# Reviewing a minibinder against a bacterial CheW-like domain

The target is a bacterial CheW-like domain-containing protein, and the sequence used may represent just one of its domains. The site is a largely hydrophobic surface formed by strands, short helices and loops, with glutamates and arginines around it. All structures and effects on binding described here were computed, and none was measured in a laboratory.

Target sequence: MKALLFSLGEELLGIPIEEVRVLVRIKELEHLPRQPKWIKGIIKHREKVYPVVSLSSILVLEEPEKLIGLVPYRDLPFILGIGNILGIFDIELRAERMDLLPSEYMLGIGEHEGKLVLILNIEKLLEKRRLKRLEKISKRK

Starting binder, 94 residues: MTKEEYIRRMEEYVRRYRAASSREERDAVIREIRRFARRVEERARRGEGDDEMLAVALVFRYLSFMLSINALDDDDPEGARRIARRAARFLASQ

This is the structural model for those sequences.
Amino acid sequence: MKALLFSLGEELLGIPIEEVRVLVRIKELEHLPRQPKWIKGIIKHREKVYPVVSLSSILVLEEPEKLIGLVPYRDLPFILGIGNILGIFDIELRAERMDLLPSEYMLGIGEHEGKLVLILNIEKLLEKRRLKRLEKISKRK
Amino acid sequence: MTKEEYIRRMEEYVRRYRAASSREERDAVIREIRRFARRVEERARRGEGDDEMLAVALVFRYLSFMLSINALDDDDPEGARRIARRAARFLASQ
């Protein structure tokens, strides 16, 4: 599959390119009081307000030096904060024995230049109750 | 390192994860698992053709990933046990 690859700390991660609408540089975030750490804040993108979800917080990884926002192709109620963009690459997912390691949060694990790459399932990354919290934030103006 | 030794290490990480009394302690365990997975992955690369070690690195990376999501807001101790059983079964299948 073709995937957008990026790094967070020393981890190599990817998202299928068809799930990416656009990448935006996040320079400033409006802070939201009394929100969990995985919600970095909000930004306005094309006249809509979106919470920015911190992937580094979700996965317990180093915060990126430069925050990049991934705007999902699907109308998900958030922008995903990711790290250092490596580019778009064709990634072969490992098939054998992977049925023993089920996860709805990732599509699978592949390799890029000899390193393991986790390919995320952005649609399933957050469970319904967290998506509803984000929807409430994004519906406010 | 033998298959049993990898399973024992995995069980020790999960025990420490479940016994953690703070978010910082839990996150430290997750980071240790991730560092171990990277060390195994690097040794597999230097060993060339060592698919068994790459599979071990893969399962420990899976473990760190699933435990971090399991602990996102509130820990789920049954979730952590389920994740551990899957990882152990994978290692045993090597």
């Amino acid at each position: 599959m073709k995937a957008l690859l990026f790094s967070l700390g020393e981890e190599l991660l990817g998202i299928p390119i068809e799930e990416v609408r656009v990448l935006v540089r996040i320079k400033e975030l409006e802070h939201l009081p009394r929100q969990p750490k995985w919600i970095k804040g909000i930004i306005k993108h094309r006249e809509k307000v979106y919470p920015v979800v911190s992937l580094s917080s979700i996965l317990v990884l180093e915060e990126p030096e430069k925050l990049i926002g991934l705007v999902p192709y699907r109308d998900l109620p958030f922008i995903l904060g990711i790290g250092n963009i490596l580019g778009i690459f064709d990634i072969e997912l490992r098939a054998e024995r992977m049925d023993l390691l089920p996860s709805e949060y990732m599509l699978g694990i592949g390799e890029h230049e000899g390193k393991l790459v986790l390919i995320l399932n952005i649609e399933k990354l957050l469970e319904k109750r967290r998506l509803k919290r984000l929807e409430k934030i994004s519906k406010r103006k | 390192m033998t298959k049993e030794e990898y399973i024992r290490r995995m069980e020790e990480y999960v025990r420490r994860y479940r016994a953690a009394s703070s978010r910082e302690e839990r996150d430290a365990v997750i980071r240790e698992i991730r560092r171990f997975a990277r060390r195994v992955e690097e040794r597999a690369r230097r060993g060339e053709g060592d698919d068994e070690m790459l599979a071990v690195a893969l399962v420990f990376r899976y473990l760190s990933f699933m435990l971090s999501i399991n602990a996102l807001d509130d820990d789920d101790p049954e979730g952590a046990r389920r994740i551990a059983r899957r990882a152990a079964r994978f290692l045993a299948s090597q």

The binder presented its second, third and fourth helices to the site. Every mutation was made in the binder, and each mutant was compared with the running best, initially the starting design.

## 1. Tyr13Leu

Tyr13, in the binder's first helix, had no steady contact with the target. Replacing it with leucine was predicted to impair binding severely. Leucine made no steady contact either, but the third helix lost packing against target Met98, Leu101 and Met106. The tyrosine may have supported the binder's fold, although the contacts do not show how.

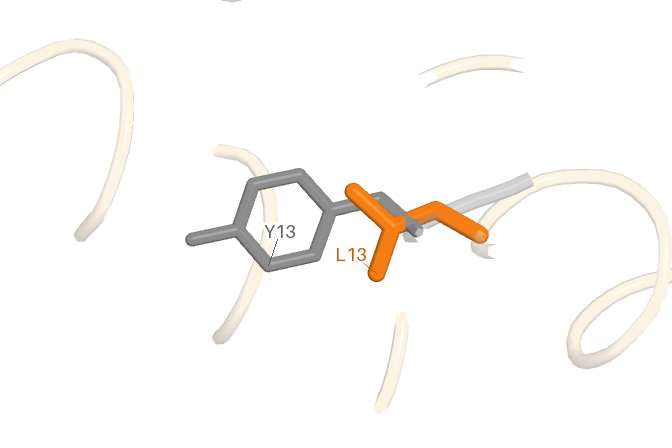
Tyr13Leu, with the old side chain in gray and the new in orange; target residues, blue in these close-ups, are too distant to appear here. Only one of the repeated predictions is pictured each time, with dashes for its possible hydrogen bonds; the description keeps to bonds found in a majority of the models.

## 2. Arg61Gln

Arg61, in the third helix, formed a salt bridge with target Glu11 and lay against Leu116 and Leu118. The glutamine mutant was predicted to bind far more weakly. Gln61 only grazed target Glu11 and Leu116, while binder Leu58 and Phe65 also lost contacts. The harm may have come from this wider loosening, and cannot simply be assigned to the missing charge.

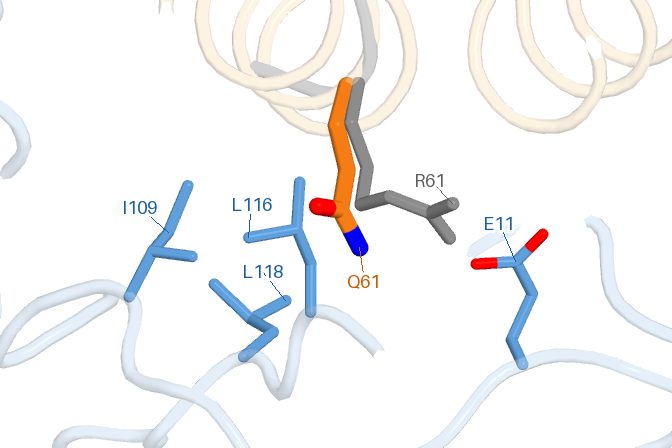
Arg61Gln beside target Glu11, Ile109, Leu116 and Leu118.

## 3. Arg31Met, Arg34Met and Arg61Gln

In the second helix, Arg31 rested on target Val60, while Arg34 touched Glu11 and Leu61 and hydrogen-bonded to the backbone of Leu59 and Val60. Both became methionine, alongside Arg61Gln. The combination was predicted to be highly damaging, and no reliable binding pose emerged. Since Arg61Gln was harmful alone, the methionines could not be judged.

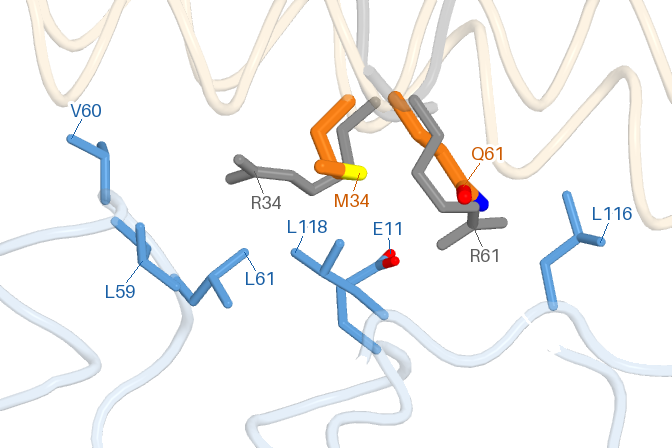
Arg34Met and Arg61Gln near target Glu11, Leu59, Val60, Leu61 and Leu116.

## 4. Val59Pro, Ser68Gln and Leu72Asn

Along the third helix, Val59 touched target Leu101, Ser68 touched Leu59, and Leu72 met Trp38, Ile58 and Arg130. Mutating them to proline, glutamine and asparagine was predicted to diminish binding sharply. The binder could not be placed with confidence. Proline may have disrupted the helix, and asparagine is a poor partner for hydrophobic residues, but neither effect was isolated.

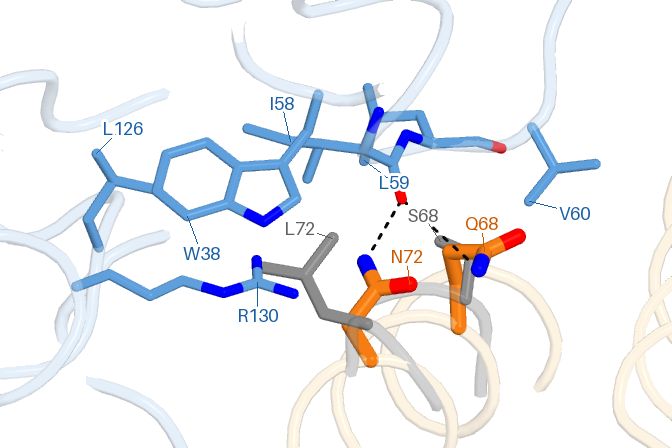
Leu72Asn and Ser68Gln near target Trp38, Ile58, Leu59 and Arg130.

## 5. Glu41Arg, Leu72Asp and Gln94Asp

This mutant reversed the charge of Glu41, which hydrogen-bonded to the backbone of target Leu116. It also put aspartate at Leu72, beside target Trp38 and Ile58, and at terminal Gln94, which hydrogen-bonded to target Arg97. Binding was predicted to be much weaker, with no dependable pose. A carboxylate against hydrophobic side chains is one plausible cause, though any of the mutations could have contributed.

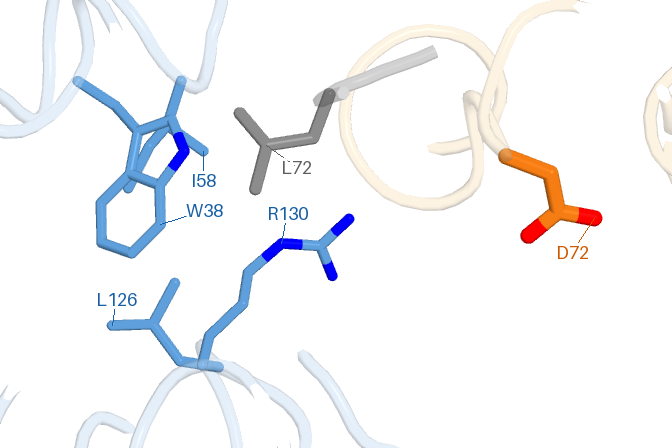
Leu72Asp, overlaid on the earlier design's pose, with target Trp38, Ile58, Leu126 and Arg130.

## 6. Val59Gln

Here Val59, which sat against target Leu101, was changed on its own. Glutamine was predicted to impair binding. It touched target Leu100 instead, the pose shifted, and binder Tyr62 lost its contact with Leu101. A compact nonpolar side chain probably fits this leucine-rich spot better than a longer polar one.

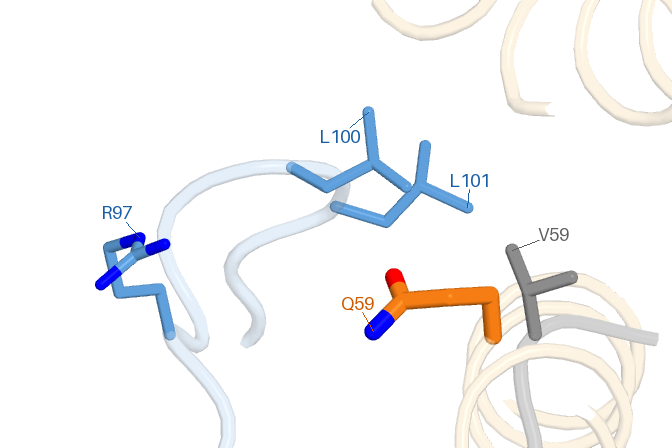
Val59Gln beside target Arg97, Leu100 and Leu101.

## 7. Ile69Val

Ile69, late in the third helix, lay against target Leu59 and Tyr105. Shortening it to valine was predicted to improve binding, and this mutant became the running best. Val69 kept Tyr105 but let go of Leu59, while binder Arg61 gained hydrogen bonds to the backbone of target Leu12 and Leu116. Removing a methyl group may have let the helix settle more comfortably.

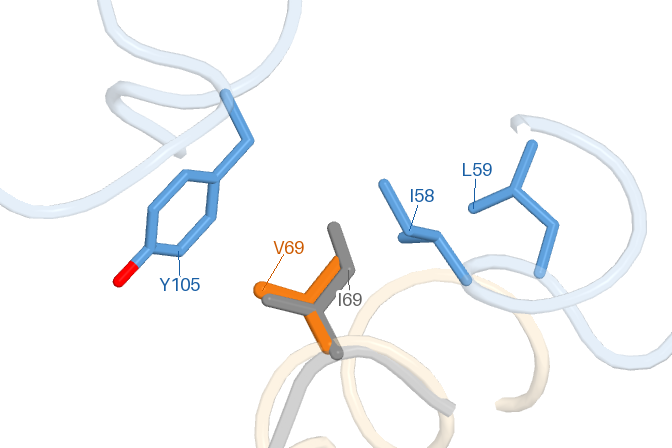
Ile69Val with target Ile58, Leu59 and Tyr105.

## 8. Phe65Tyr

Phe65, in the middle of the third helix, nestled among target Leu59, Tyr105, Met106, Leu118 and Leu120. With a hydroxyl added, the design was predicted to bind more weakly. Tyr65 hydrogen-bonded to target Glu11 but no longer packed against Met106 or Leu120, and binder Arg61 lost its bond to the target Leu12 backbone. Satisfying the hydroxyl probably drew the ring away from its hydrophobic seat.

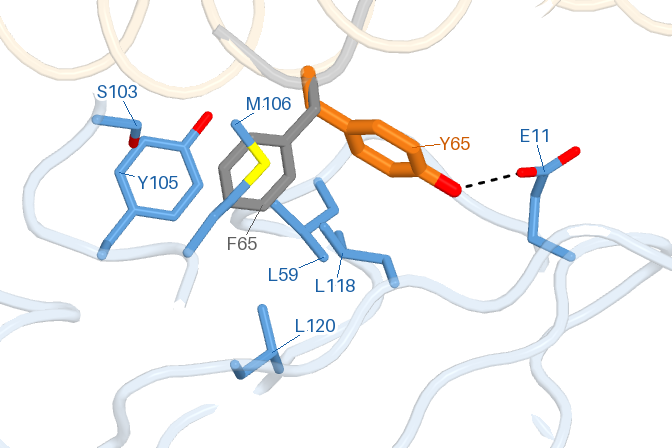
Phe65Tyr among target Glu11, Leu59, Tyr105, Met106, Leu118 and Leu120.

## 9. Arg34Leu, Arg61Lys and Phe90Val

Arg34 and Arg61 both contacted target Glu11 and hydrogen-bonded to the target backbone, while Phe90, in the fourth helix, covered Arg97, Leu100 and Leu101. Substituting leucine, lysine and valine was predicted to diminish binding. Lys61 kept the salt bridge and Val90 kept the same partners, but the backbone bonds were gone, and binder Phe65 lost target Tyr105 and Met106. That weaker central packing may have mattered, though no single mutation could be blamed.

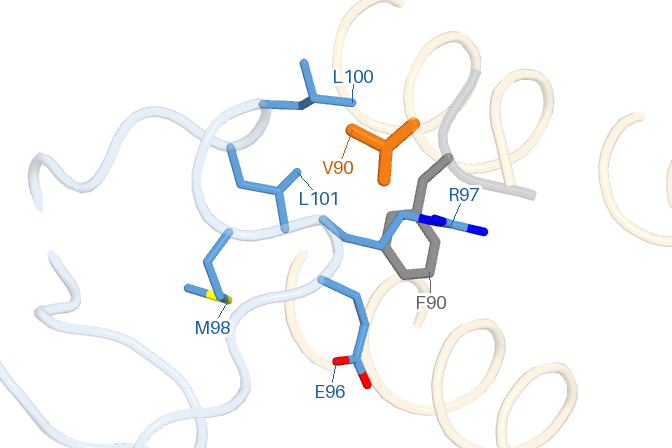
Phe90Val beside target Arg97, Met98, Leu100 and Leu101.

## 10. Leu54Phe, Phe65Gln and Ser68Lys

Within the third helix, Leu54 touched target Leu116, Phe65 occupied the central hydrophobic patch, and Ser68 met Leu59. Changing them to phenylalanine, glutamine and lysine was predicted to be severely damaging. No trustworthy pose was found. A polar amide in place of the central ring is a likely culprit, but the larger side chains at 54 and 68 could also have interfered.

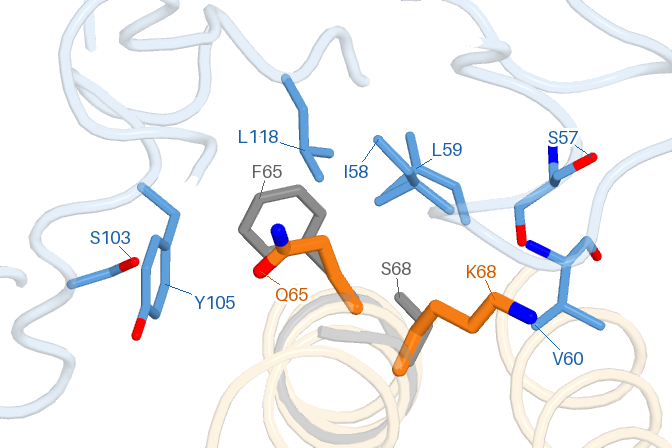
Phe65Gln and Ser68Lys, overlaid on the earlier design's pose, near target Ile58, Leu59, Tyr105 and Leu118.

## 11. Leu72Phe, Asp73Asn and Asp74Glu

At the end of the third helix, Leu72 touched target Trp38 and Ile58, and Asp73 formed salt bridges with Arg129 and Arg130. Asp74, in the following loop, paired with target Arg129. Together, phenylalanine, asparagine and glutamate were predicted to boost binding, and all were carried into the new running best.

Phe72 kept the leucine's partners and added target Leu126 and Arg130. Asn73 hydrogen-bonded to the backbone of target Leu125 and Glu127, which its amide can do as a donor, while Glu74 hardly reached Arg129. Broader packing and backbone bonds apparently outweighed the exposed salt bridges, though the credit belongs to the set.

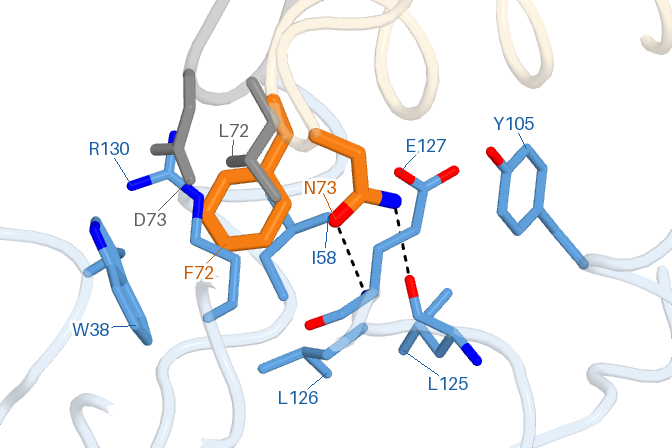
Asp73Asn and Leu72Phe, with the old binder overlaid on the new pose, near target Trp38, Ile58, Leu125, Leu126, Glu127 and Arg130.

## 12. Arg45His, Phe65Ile and Ser93Gly

Arg45, in the second helix, rested on target Gly114 and Lys115, Phe65 filled the central patch, and Ser93, in the fourth helix, hydrogen-bonded to Arg97. The mutant carrying histidine, isoleucine and glycine was predicted to bind more weakly. His45 bonded to the target Gly114 backbone, but Ile65 fell short of Tyr105 and Leu120, and Gly93 only brushed Arg97. Incomplete filling of the patch may have contributed, as may the lost bonds at 93.

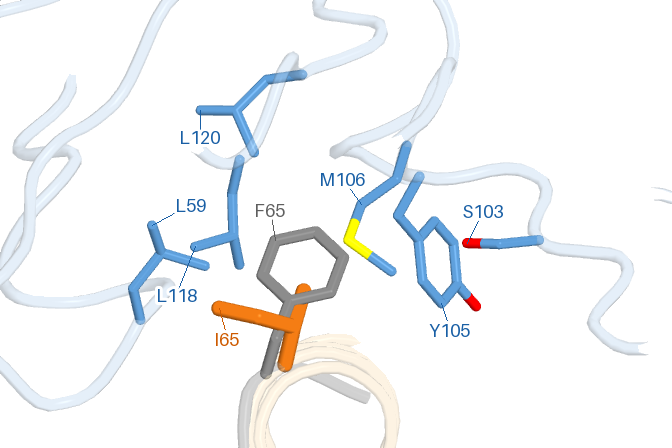
Phe65Ile among target Leu59, Tyr105, Met106, Leu118 and Leu120.

## 13. Arg34Tyr, Leu58Ile and Tyr62Trp

Arg34 lay by target Glu11 and Leu61, and Leu58 touched Arg94, Met98 and Ile109. Tyr62 packed against target Leu101 and Met106 and bonded to the Pro102 backbone. Tyrosine, isoleucine and tryptophan were predicted to be tolerated together, and the running best stayed unchanged. Tyr34 hydrogen-bonded to target Glu11, Ile58 traded Ile109 for Leu116, and Trp62 kept the packing while bonding to the Leu101 backbone. Each seemed to do a comparable job, though gains and losses could have cancelled.

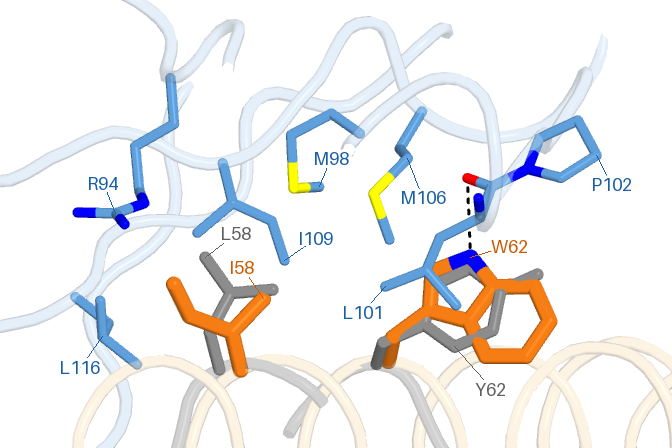
Leu58Ile and Tyr62Trp near target Arg94, Met98, Leu101, Met106, Ile109 and Leu116.

## 14. Phe90Tyr

Phe90 covered target Arg97, Leu100 and Leu101. Tyrosine was predicted to leave binding about the same and was not kept. The ring retained its partners, and the hydroxyl found no new one. This outer position probably had room for a polar tip, unlike position 65.

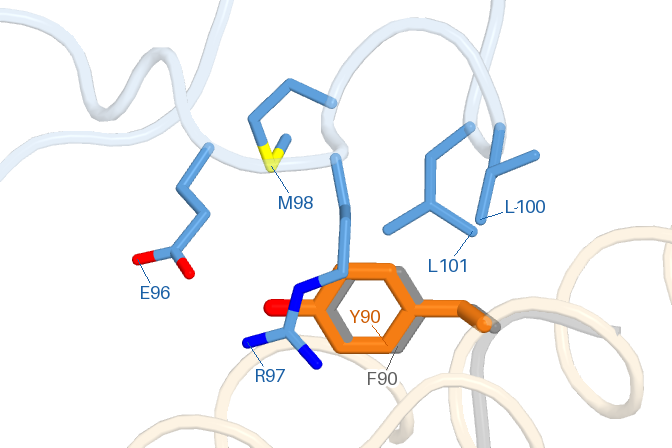
Phe90Tyr beside target Arg97, Leu100 and Leu101.

## 15. Leu58Val

Leu58, in the third helix, touched target Arg94, Met98 and Ile109. The smaller valine was predicted to be tolerated, with no gain over the running best. It held those contacts and added target Leu116, suggesting that this spot accepts aliphatic side chains of different shapes.

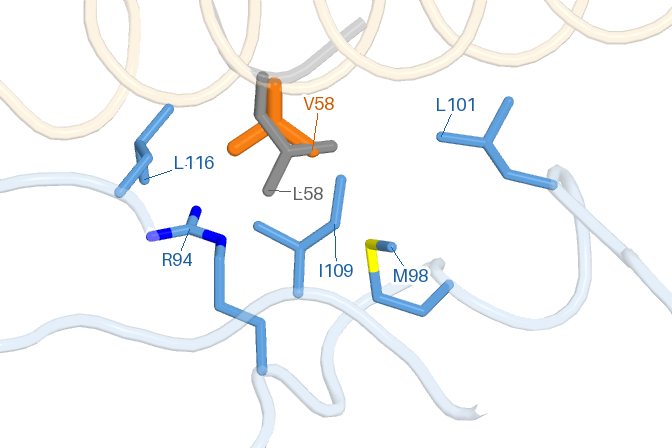
Leu58Val with target Arg94, Met98, Ile109 and Leu116.

## 16. Glu74Ala

Glu74, in the loop, made only glancing contact with target Arg129. Alanine was predicted to make little difference to binding and was not adopted. It merely brushed target Glu127. The earlier gain therefore probably came from Phe72, Asn73 or both, rather than from the glutamate side chain.

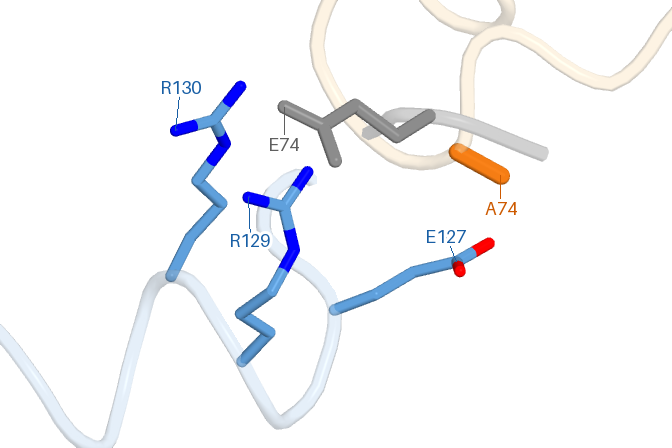
Glu74Ala near target Glu127, Arg129 and Arg130.

## 17. Arg45Lys

Arg45 lay against target Gly114 and Lys115 at the edge of the site. With lysine there, the design was predicted to bind about as tightly, and the running best stood. Lys45 scarcely touched either residue, so this packing probably contributed little.

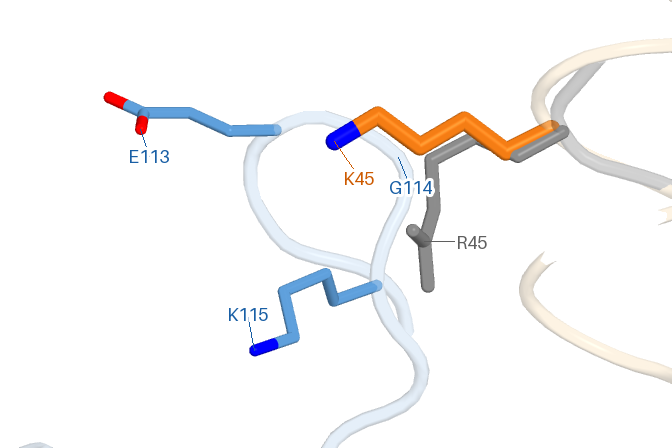
Arg45Lys near target Glu113, Gly114 and Lys115.

## 18. Tyr62Ala

Tyr62 spanned target Leu101 and Met106 and hydrogen-bonded to the Pro102 backbone. Cutting it back to alanine was predicted to impair binding greatly. Ala62 reached only Met106, and binder Leu54, Val59 and Phe65 each lost packing. Given that tryptophan was tolerated in combination, a large ring here probably both covers the target's loop and steadies the helix.

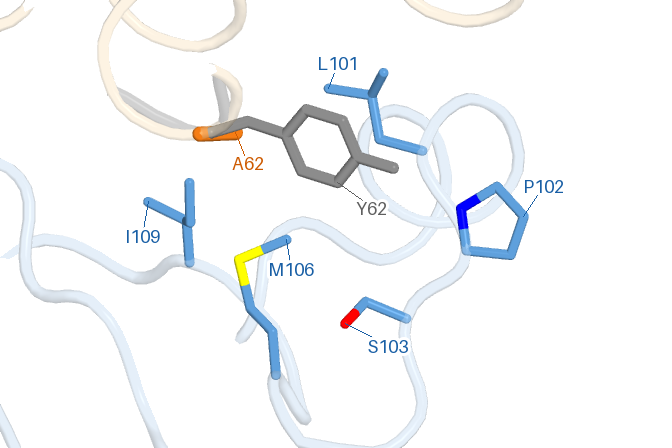
Tyr62Ala beside target Leu101, Pro102 and Met106.

## 19. Arg61Ala

Arg61 formed a salt bridge with target Glu11 and bonded to the backbone of Leu12 and Leu116. Alanine was predicted to leave binding essentially unchanged and was not carried forward. Ala61 only grazed target Leu118, so the arginine's polar contacts appeared dispensable in this design. The contacts do not explain why glutamine had cost so much, although it was tested before the mutations at 69 and 72–74.

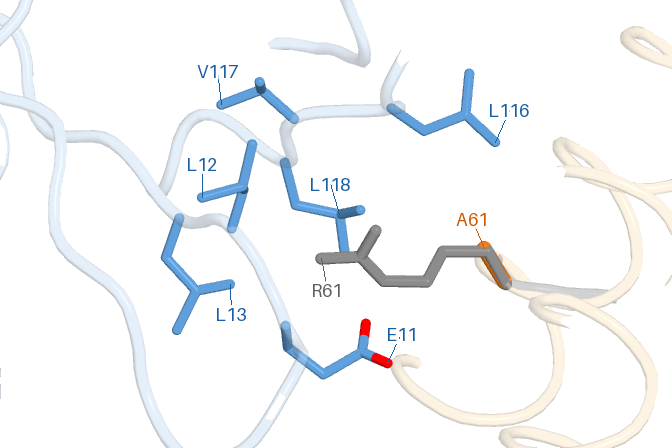
Arg61Ala near target Glu11, Leu12, Leu116 and Leu118.

## The final design

The best design overall came from mutant 11 and carried Ile69Val, Leu72Phe, Asp73Asn and Asp74Glu. It was predicted to bind more tightly than the starting design, with a confidently modelled interface.

Final sequence: MTKEEYIRRMEEYVRRYRAASSREERDAVIREIRRFARRVEERARRGEGDDEMLAVALVFRYLSFMLSVNAFNEDDPEGARRIARRAARFLASQ

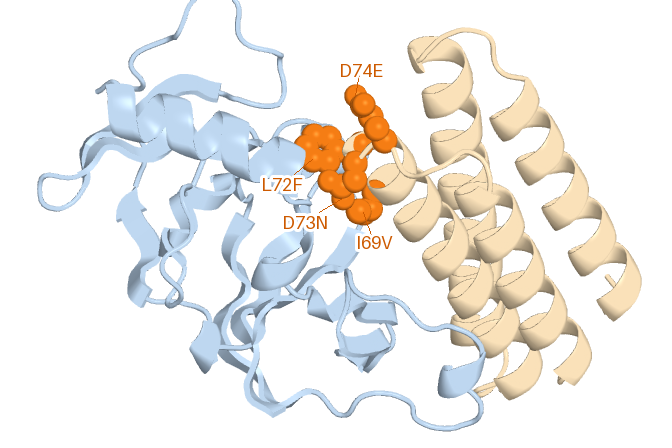
The final complex, with the target in pale blue, the binder in pale orange and the side chains that differ from the start as orange spheres.

## What this target wants from a binder

The predictions favor a hydrophobic face along the binder's third helix. Phe65 suited the patch formed by target Leu59, Tyr105, Met106, Leu118 and Leu120, and every mutant that replaced it fared worse, even with tyrosine. Position 62 favored a large aromatic over target Leu101 and Met106. Compact valines suited positions 59 and 69, next to target Leu101 and Tyr105 respectively.

At the helix end, the predictions favor Phe72 against target Trp38, Ile58 and Leu126, together with Asn73 bonding to the target backbone. These were not tested separately.

There was more freedom at binder positions 45, 58, 74 and 90. Position 61 accepted arginine or alanine in the final background, and conspicuous salt bridges were a poor guide to predicted binding.

The predictions argue against glutamine at 59, a hydroxyl on the ring at 65, and a small side chain at 62. Glutamine at 61 was damaging in the starting design, and proline at 59 or polar residues at 72 remain suspect from combined mutants. Binder Tyr13 is also best kept, since replacing it was predicted to be very costly even though it lay outside the interface.